# Side-chain swaps in a minibinder against LAMTOR3

An exposed strand edge beside a helix poses a double chemical problem. A binder must satisfy backbone groups that would otherwise hydrogen-bond with water, while fitting its side chains to a mixed polar and nonpolar surface. Here that site belongs to the Ragulator complex protein LAMTOR3 from Aphidomorpha.

Target sequence: MEDLRRYLYQTLTKVEGLNSILISDHDGVIVLKAHANKSSEQNSNYKHSFISEFNSASEQAGKLELGKNKTVICFYTNNQVVQLNCSRFLITFVASEKANTGNILGLEKVLEPLLKDLQAIQFP

Starting 65-residue minibinder: PSEEEKLRIVATIGRLLFKNDGGKDPPKAAVLEFIPKAADELDDPNIPPIRVVVTGVAELIRKYQ

Predicted starting complex, target first:
């Protein structure tokens, strides 16, 4: 578990302006998280209810019959929140509005090994 | 779903994503991306994602005046 947490912290450094990564199950229960600093942690805790709302929005999106909802991105004045549906996990990124959204989306590939290991621990 | 049902679903998504947070960091827009069923069944990355763009209640208010 500590090795996975270290990997997650290293992943934060790959995108300038990325402040937090939260990995949760589909019920919104956080399994693993990392914050760039205490200020990011406080901001992310404030945004925690958005994981639930984003998940509800993804469920509603399923009713549109456009295929599997993979990504939900919300742009705010000062921040952006990116949520990826990755198998048994939801990955939520909280970043500056100036951060490169495409680079954030590219972190899915970087996180694949972590998610595989986490799945083995969480769902043996 | 009918066009009316689609509009209701999109409106619900907007209400969920653009929840008022007391004005500290107002929302601007959201994007939802989908993997089309054909892309998933064929495992073909060349089939593009479908994107839905949602604007919030704040945009509707700006339409007055």
């Amino acid at each position: 578990m500590e090795d996975l947490r270290r990997y997650l912290y290293q992943t934060l450094t790959k995108v300038e302006g990325l402040n937090s990564i939260l990995i949760s199950d589909h019920d919104g229960v956080i399994v693993l998280k990392a914050h760039a600093n205490k200020s990011s942690e406080q901001n992310s805790n404030y945004k925690h209810s958005f994981i639930s709302e984003f998940n509800s929005a993804s469920e509603q999106a399923g009713k549109l019959e456009l295929g599997k909802n993979k990504t939900v991105i919300c742009f705010y004045t000062n921040n952006q929140v990116v949520q990826l549906n990755c198998s048994r996990f939801l990955i939520t990124f909280v970043a500056s509005e100036k951060a490169n959204t495409g680079n954030i989306l590219g972190l899915e590939k970087v996180l694949e090994p972590l998610l595989k290991d986490l799945q083995a621990i969480q769902f043996p | 779903p009918s066009e009316e049902e689609k509009l209701r679903i999109v409106a619900t998504i907007g209400r969920l994503l653009f929840k008022n947070d007391g004005g500290k960091d107002p929302p601007k827009a959201a994007v939802l991306e989908f993997i089309p069923k054909a892309a998933d069944e064929l495992d073909d990355p060349n089939i593009p994602p479908i994107r839905v763009v949602v604007t919030g209640v704040a945009e509707l208010i700006r339409k007055y005046q």

All structures and binding outcomes described here are computed, not measured. Each round makes one swap in the parent, the best binder so far.

## Round 1: Lys6Phe

What does Lys6Phe do in the binder's first helix? It is expected to leave affinity about the same and is not kept. Both side chains rest against target Leu64, so the hydrocarbon stem of lysine may already supply what the ring offers.

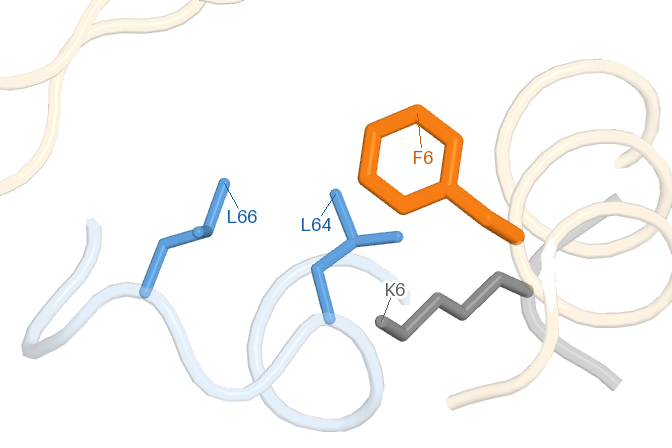
Lys6Phe near target Leu64 and Leu66, with the old side chain gray, the new one orange and target residues blue. Each close-up shows one of several predicted models, with close polar atoms joined by dashes; only those that persist from model to model count as bonds in the text.

## Round 2: Ile35Gln

How does Ile35Gln fare in the binder's first strand? The variant is expected to be a weaker binder, so the parent stays. The backbone hydrogen bond with target Lys68 survives, but the more polar glutamine gives up isoleucine's contact with target Lys70. That loss alone need not be the cause.

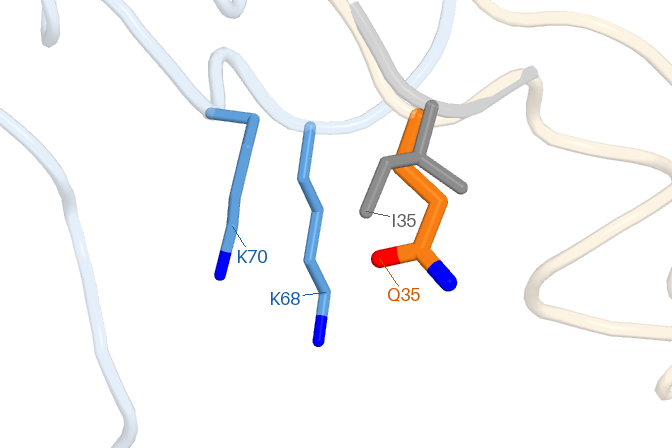
Ile35Gln beside target Lys68 and Lys70.

## Round 3: Phe34Arg

What follows from Phe34Arg, one position earlier? This swap is expected to reduce affinity sharply and is dropped. Phenylalanine nestles among target Ala61, Leu66, Gly67, Lys68 and Asn69, whereas the arginine variant cannot be placed reliably on the target. Burying a charge where a nonpolar ring sat is probably costly.

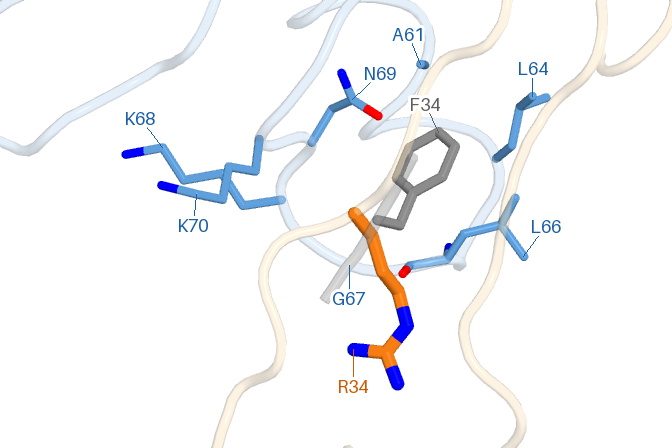
Phe34Arg with target Ala61, Leu64 and the stretch from Leu66 to Lys70.

## Round 4: Val10Leu

Does Val10Leu in the first helix make a difference? The result is expected to be a much stronger binder and becomes the parent. Either residue only grazes target Leu64. Binder Glu33 gains a hydrogen bond to target Thr71, but that also appears with Lys6Phe, so the contacts do not explain the gain. The larger leucine might improve the binder's internal packing.

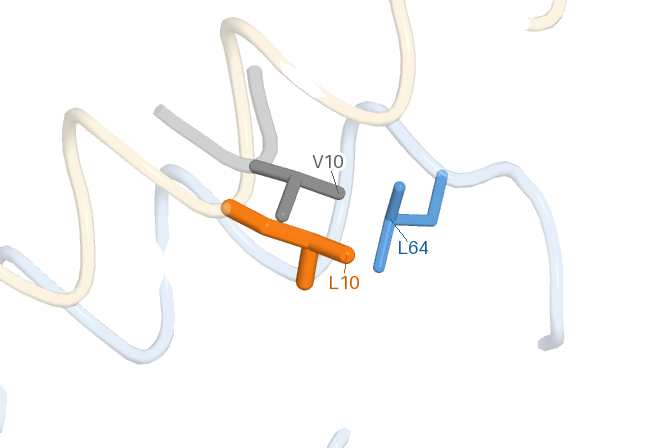
Val10Leu near target Leu64.

## Round 5: Lys28Asn

What happens when Lys28Asn removes a charge from the first strand? Predicted affinity holds steady, and the parent is retained. Contact with target Thr77 disappears, while binder Lys19 picks up target Tyr76. The hydrogen bond with target Phe75 remains, as it runs between backbones and needs no particular side chain.

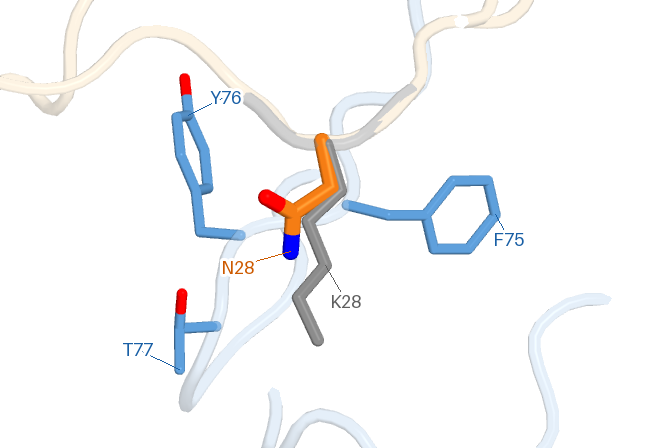
Lys28Asn alongside target Phe75, Tyr76 and Thr77.

## Round 6: Pro1Tyr

How does the binder respond to Pro1Tyr at its amino terminus? Affinity is expected to fall, and proline stays. Proline lies against target Leu64 and Glu65. Tyrosine keeps the Leu64 contact and hydrogen-bonds to that residue's backbone, but loses Glu65. A bond that competes with water may be poor compensation.

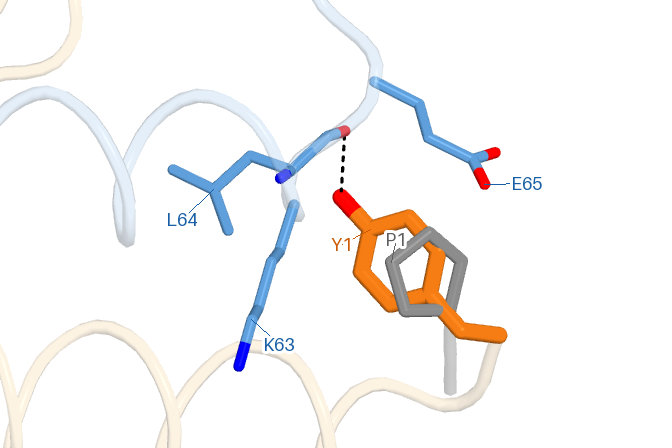
Pro1Tyr with target Lys63, Leu64 and Glu65.

## Round 7: Ile35Ser

What comes of Ile35Ser, which puts a small polar residue in the first strand? The variant is expected to bind about as well as the parent and is not adopted. Like glutamine, serine keeps the backbone bond with target Lys68 and loses target Lys70; binder Lys19 also gains target Tyr76. The Lys70 contact thus seems dispensable, leaving glutamine's penalty, seen in an earlier parent, unexplained.

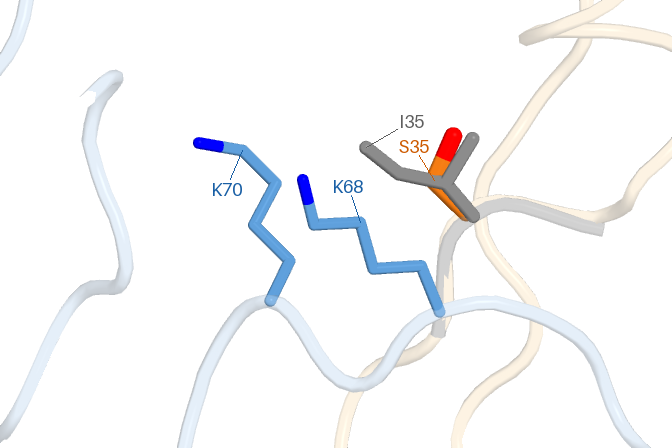
Ile35Ser beside target Lys68 and Lys70.

## Round 8: Asp25Ser

Does Asp25Ser matter in the loop after the first helix? Little change in affinity is expected, and aspartate remains. In this parent it only brushes target Tyr76 and Thr77, and serine brushes just Tyr76, so there appears to be little to lose.

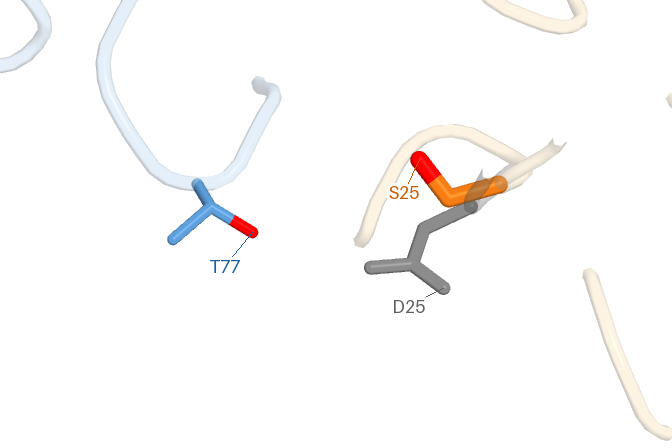
Asp25Ser near target Thr77.

## Round 9: Asn20His

What is the effect of Asn20His, late in the first helix? Binding is predicted to be much the same, so the parent stands. Both residues touch target Phe50, and histidine adds a hydrogen bond to target Glu53. The cost of stripping water from the polar partners may cancel that bond's value.

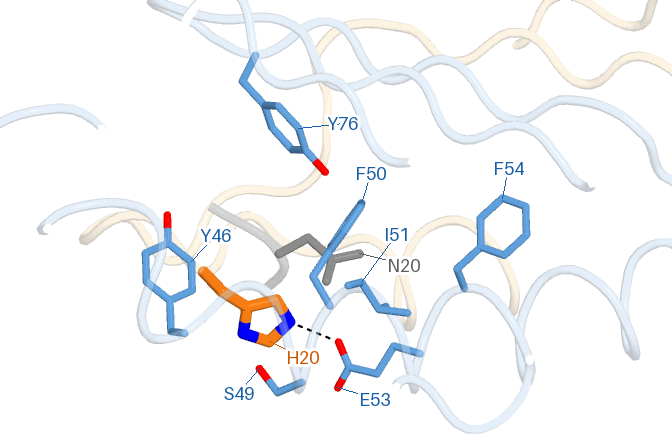
Asn20His among target residues including Phe50, Glu53 and Phe54.

## Round 10: Val31Ala

Where does Val31Ala in the first strand leave the design? Its expected affinity is level with the parent's, and the swap is set aside. Alanine preserves both the backbone hydrogen bond and the packing with target Ile73, while binder Lys19 gains target Tyr76. Valine's branches seem unnecessary here.

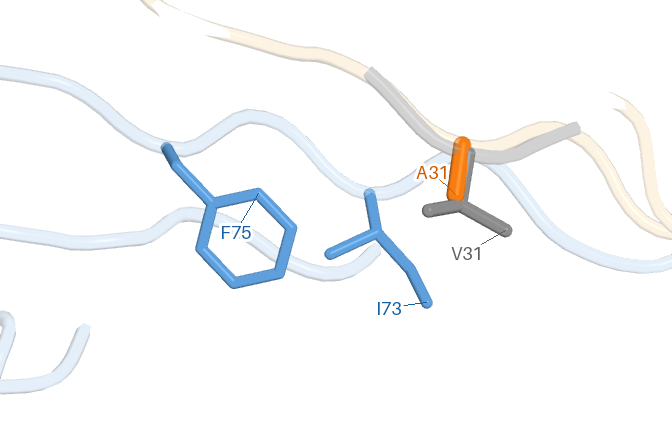
Val31Ala opposite target Ile73 and Phe75.

## Round 11: Val31Tyr

And Val31Tyr at the same position? It is expected to give a weaker binder, so valine stays. Tyrosine retains the interactions with target Ile73 and also reaches target Phe75, so lost contacts cannot account for the result. Since alanine is tolerated, the ring's bulk may be awkward to accommodate.

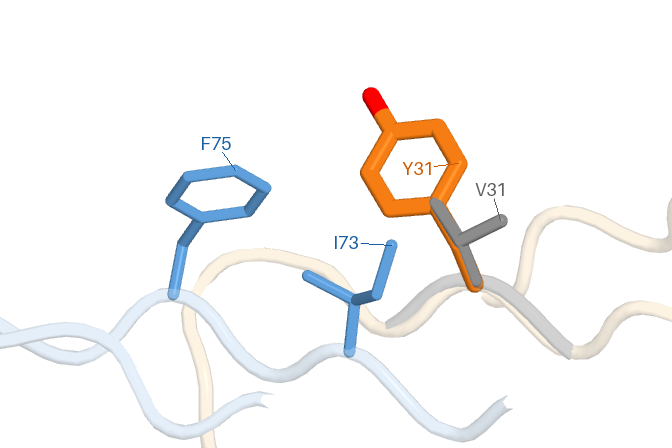
Val31Tyr opposite target Ile73 and Phe75.

## Round 12: Ile13Phe

How does Ile13Phe play out midway along the first helix? No appreciable shift in affinity is predicted, and isoleucine is retained. The ring keeps target Ala57 but exchanges target Gln60 and Ala61 for Val72. The two hydrophobic arrangements appear to be of similar worth.

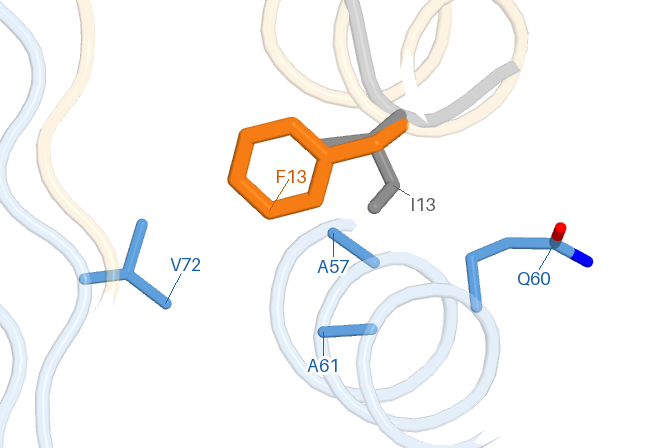
Ile13Phe with target Ala57, Gln60, Ala61 and Val72.

## Round 13: Leu17Pro

What does Leu17Pro do one helical turn later? It is expected to reduce affinity and is discarded. Leucine contacts target Phe54, Ala57, Val72 and Cys74, and its backbone hydrogen-bonds to target Tyr76. Proline merely skims Tyr76.

Binder Leu16 gains target Glu53, Phe54 and Cys74, but binder Thr12 and Ile13 lose target Gln60, and Ile13 also loses target Ala61. Lacking an amide hydrogen, proline probably distorts the helix as well as vacating a nonpolar patch.

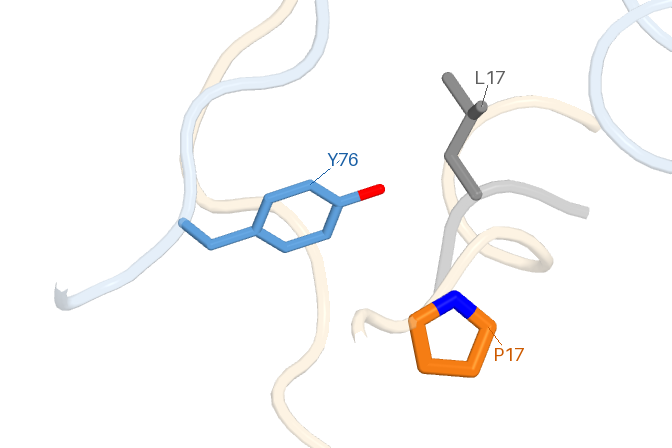
Leu17Pro near target Tyr76, with the old binder laid onto the new pose.

## Round 14: Lys37Asn

Does Lys37Asn in the second helix alter binding? The prediction is essentially unchanged, as is the parent. Lysine has only glancing contact with target Gly67, and asparagine with target Gly67 and Lys68, which suggests a peripheral position.

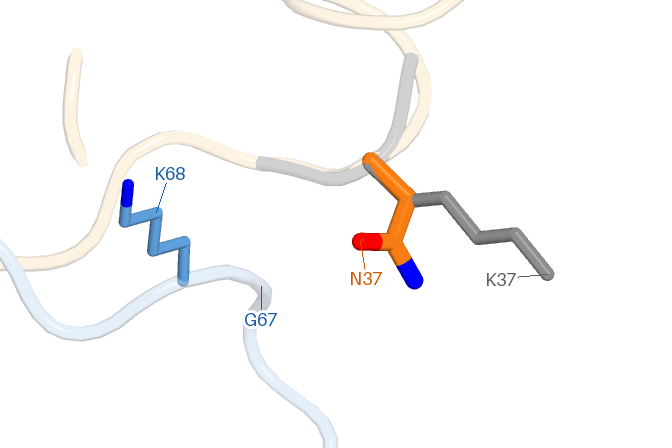
Lys37Asn near target Gly67 and Lys68.

## Round 15: Ala30Phe

What results from Ala30Phe in the first strand? The swap is expected to enhance affinity and joins Val10Leu in the parent. Alanine scarcely reaches target Ile73 and Cys74, whereas phenylalanine settles against Cys74, plausibly burying more nonpolar surface. Binder Lys19 also gains target Tyr76, though that contact accompanies neutral swaps too.

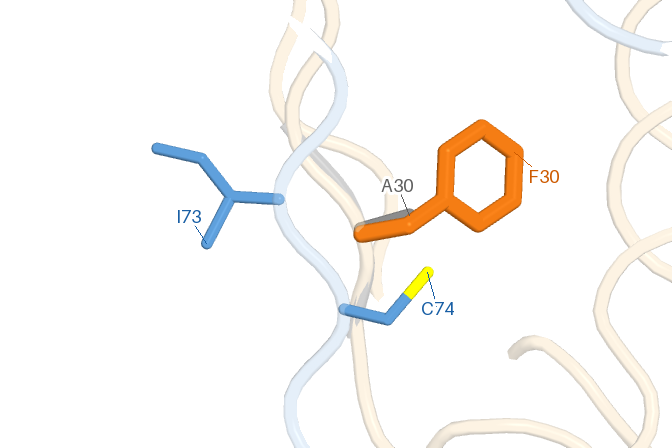
Ala30Phe beside target Ile73 and Cys74.

## Round 16: Phe34Ile

How does Phe34Ile fare farther along that strand? It is expected to be a comparable binder and is not carried forward. Isoleucine holds target Leu66, Gly67 and Lys68 but releases Ala61 and Asn69, and the backbone of binder Glu33 loses its bond to target Asn69. Set beside arginine, this suggests that nonpolar character matters more than aromaticity.

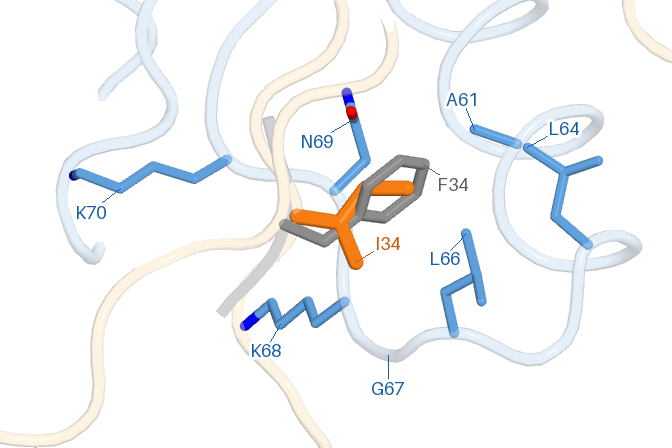
Phe34Ile with target Ala61, Leu64 and the stretch from Leu66 to Lys70.

## Round 17: Asn20Ala

What happens with Asn20Ala in the first helix? This variant is expected to be a stronger binder and becomes the parent. Asparagine at this stage makes only faint contact with target Ser49 and Glu53, while alanine fits against target Phe50, Glu53 and Phe54.

Binder Leu17 gains target Phe54, and binder Lys19 trades target Tyr76 for a salt bridge with Glu53, although binder Ile9 loses target Gln60. Small and helix-favoring, alanine may seat the helix better than asparagine or histidine, though histidine is assessed in an earlier parent.

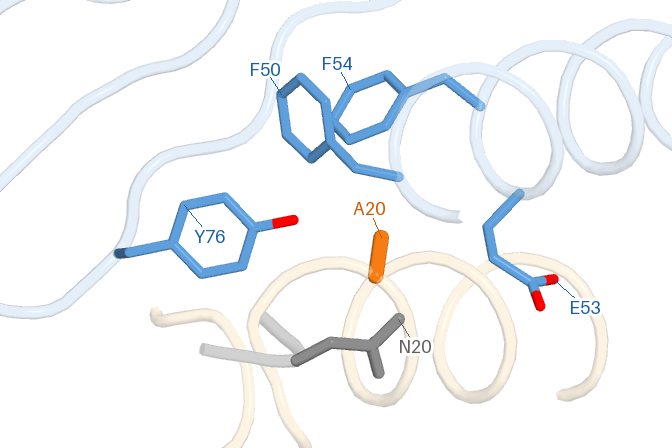
Asn20Ala with target Phe50, Glu53, Phe54 and Tyr76, the old binder laid onto the new pose.

## Round 18: Asp21Ala

What about Asp21Ala next door? Affinity is expected to stay roughly where it is, and aspartate is kept. Alanine loses the salt bridge with target Lys47 but still touches target Tyr76. Binder Asp25 gains contact with Tyr76 and a hydrogen bond to the backbone of target Thr77, which may compensate.

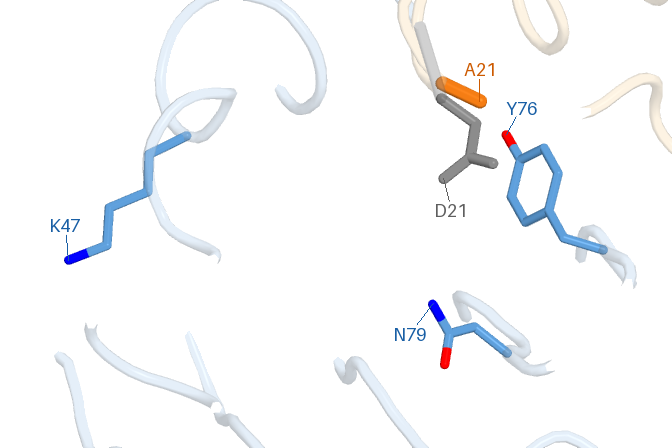
Asp21Ala with target Lys47, Tyr76 and Asn79.

## Round 19: Pro26Val

Does Pro26Val change anything from the loop before the first strand? Its predicted effect is negligible, so the parent stands. Neither residue touches the target consistently. Binder Asp25 gains target Tyr76 and Thr77, perhaps offsetting the contacts that binder Leu17 and Phe30 lose with target Val72 and Cys74, respectively.

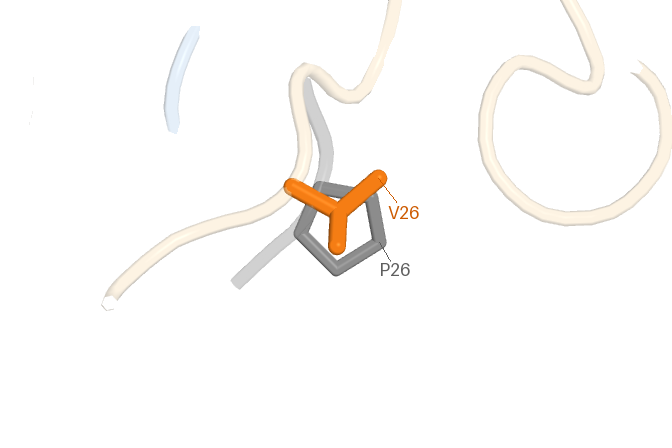
Pro26Val, with no target residue close enough to be drawn.

## The resulting design

The best design overall is Val10Leu/Asn20Ala/Ala30Phe. It is expected to be a much stronger binder than the start, and its interface is modelled with confidence.

Final sequence: PSEEEKLRILATIGRLLFKADGGKDPPKAFVLEFIPKAADELDDPNIPPIRVVVTGVAELIRKYQ

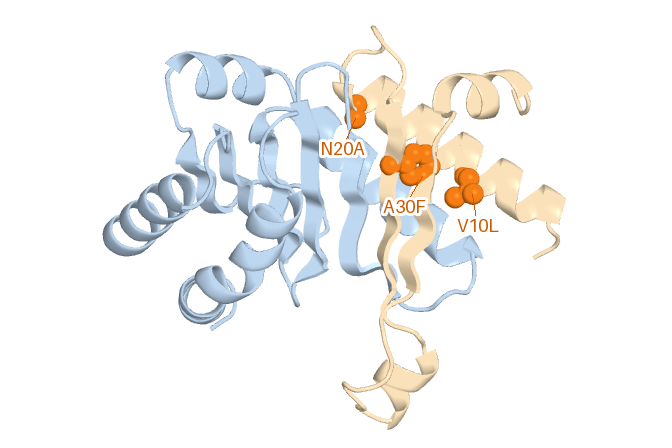
The whole complex, with the target pale blue, the binder pale orange and the Val10Leu/Asn20Ala/Ala30Phe side chains as orange spheres.

## What this target wants from a binder

The predictions favor a strand that pairs with the target's edge from Lys68 to Phe75, through the backbones of binder positions 28, 29, 31, 33 and 35. Along it, they favor phenylalanine over alanine at 30, a compact residue at 31, and a sizeable hydrophobe at 34 facing target Leu66.

On the binder's first helix, they favor leucine at 17 against target Phe54, Ala57 and Val72, alanine at 20 against target Phe50, and either isoleucine or phenylalanine at 13. Leucine at 10 brings the largest predicted gain despite minimal target contact.

The binder residues to avoid are arginine at 34 above all, proline at 17, tyrosine at 1 or 31, and glutamine at 35. Positions 6, 21, 25, 26, 28 and 37 tolerate the swaps tried, and an added hydrogen bond or contact does not by itself promise higher predicted affinity.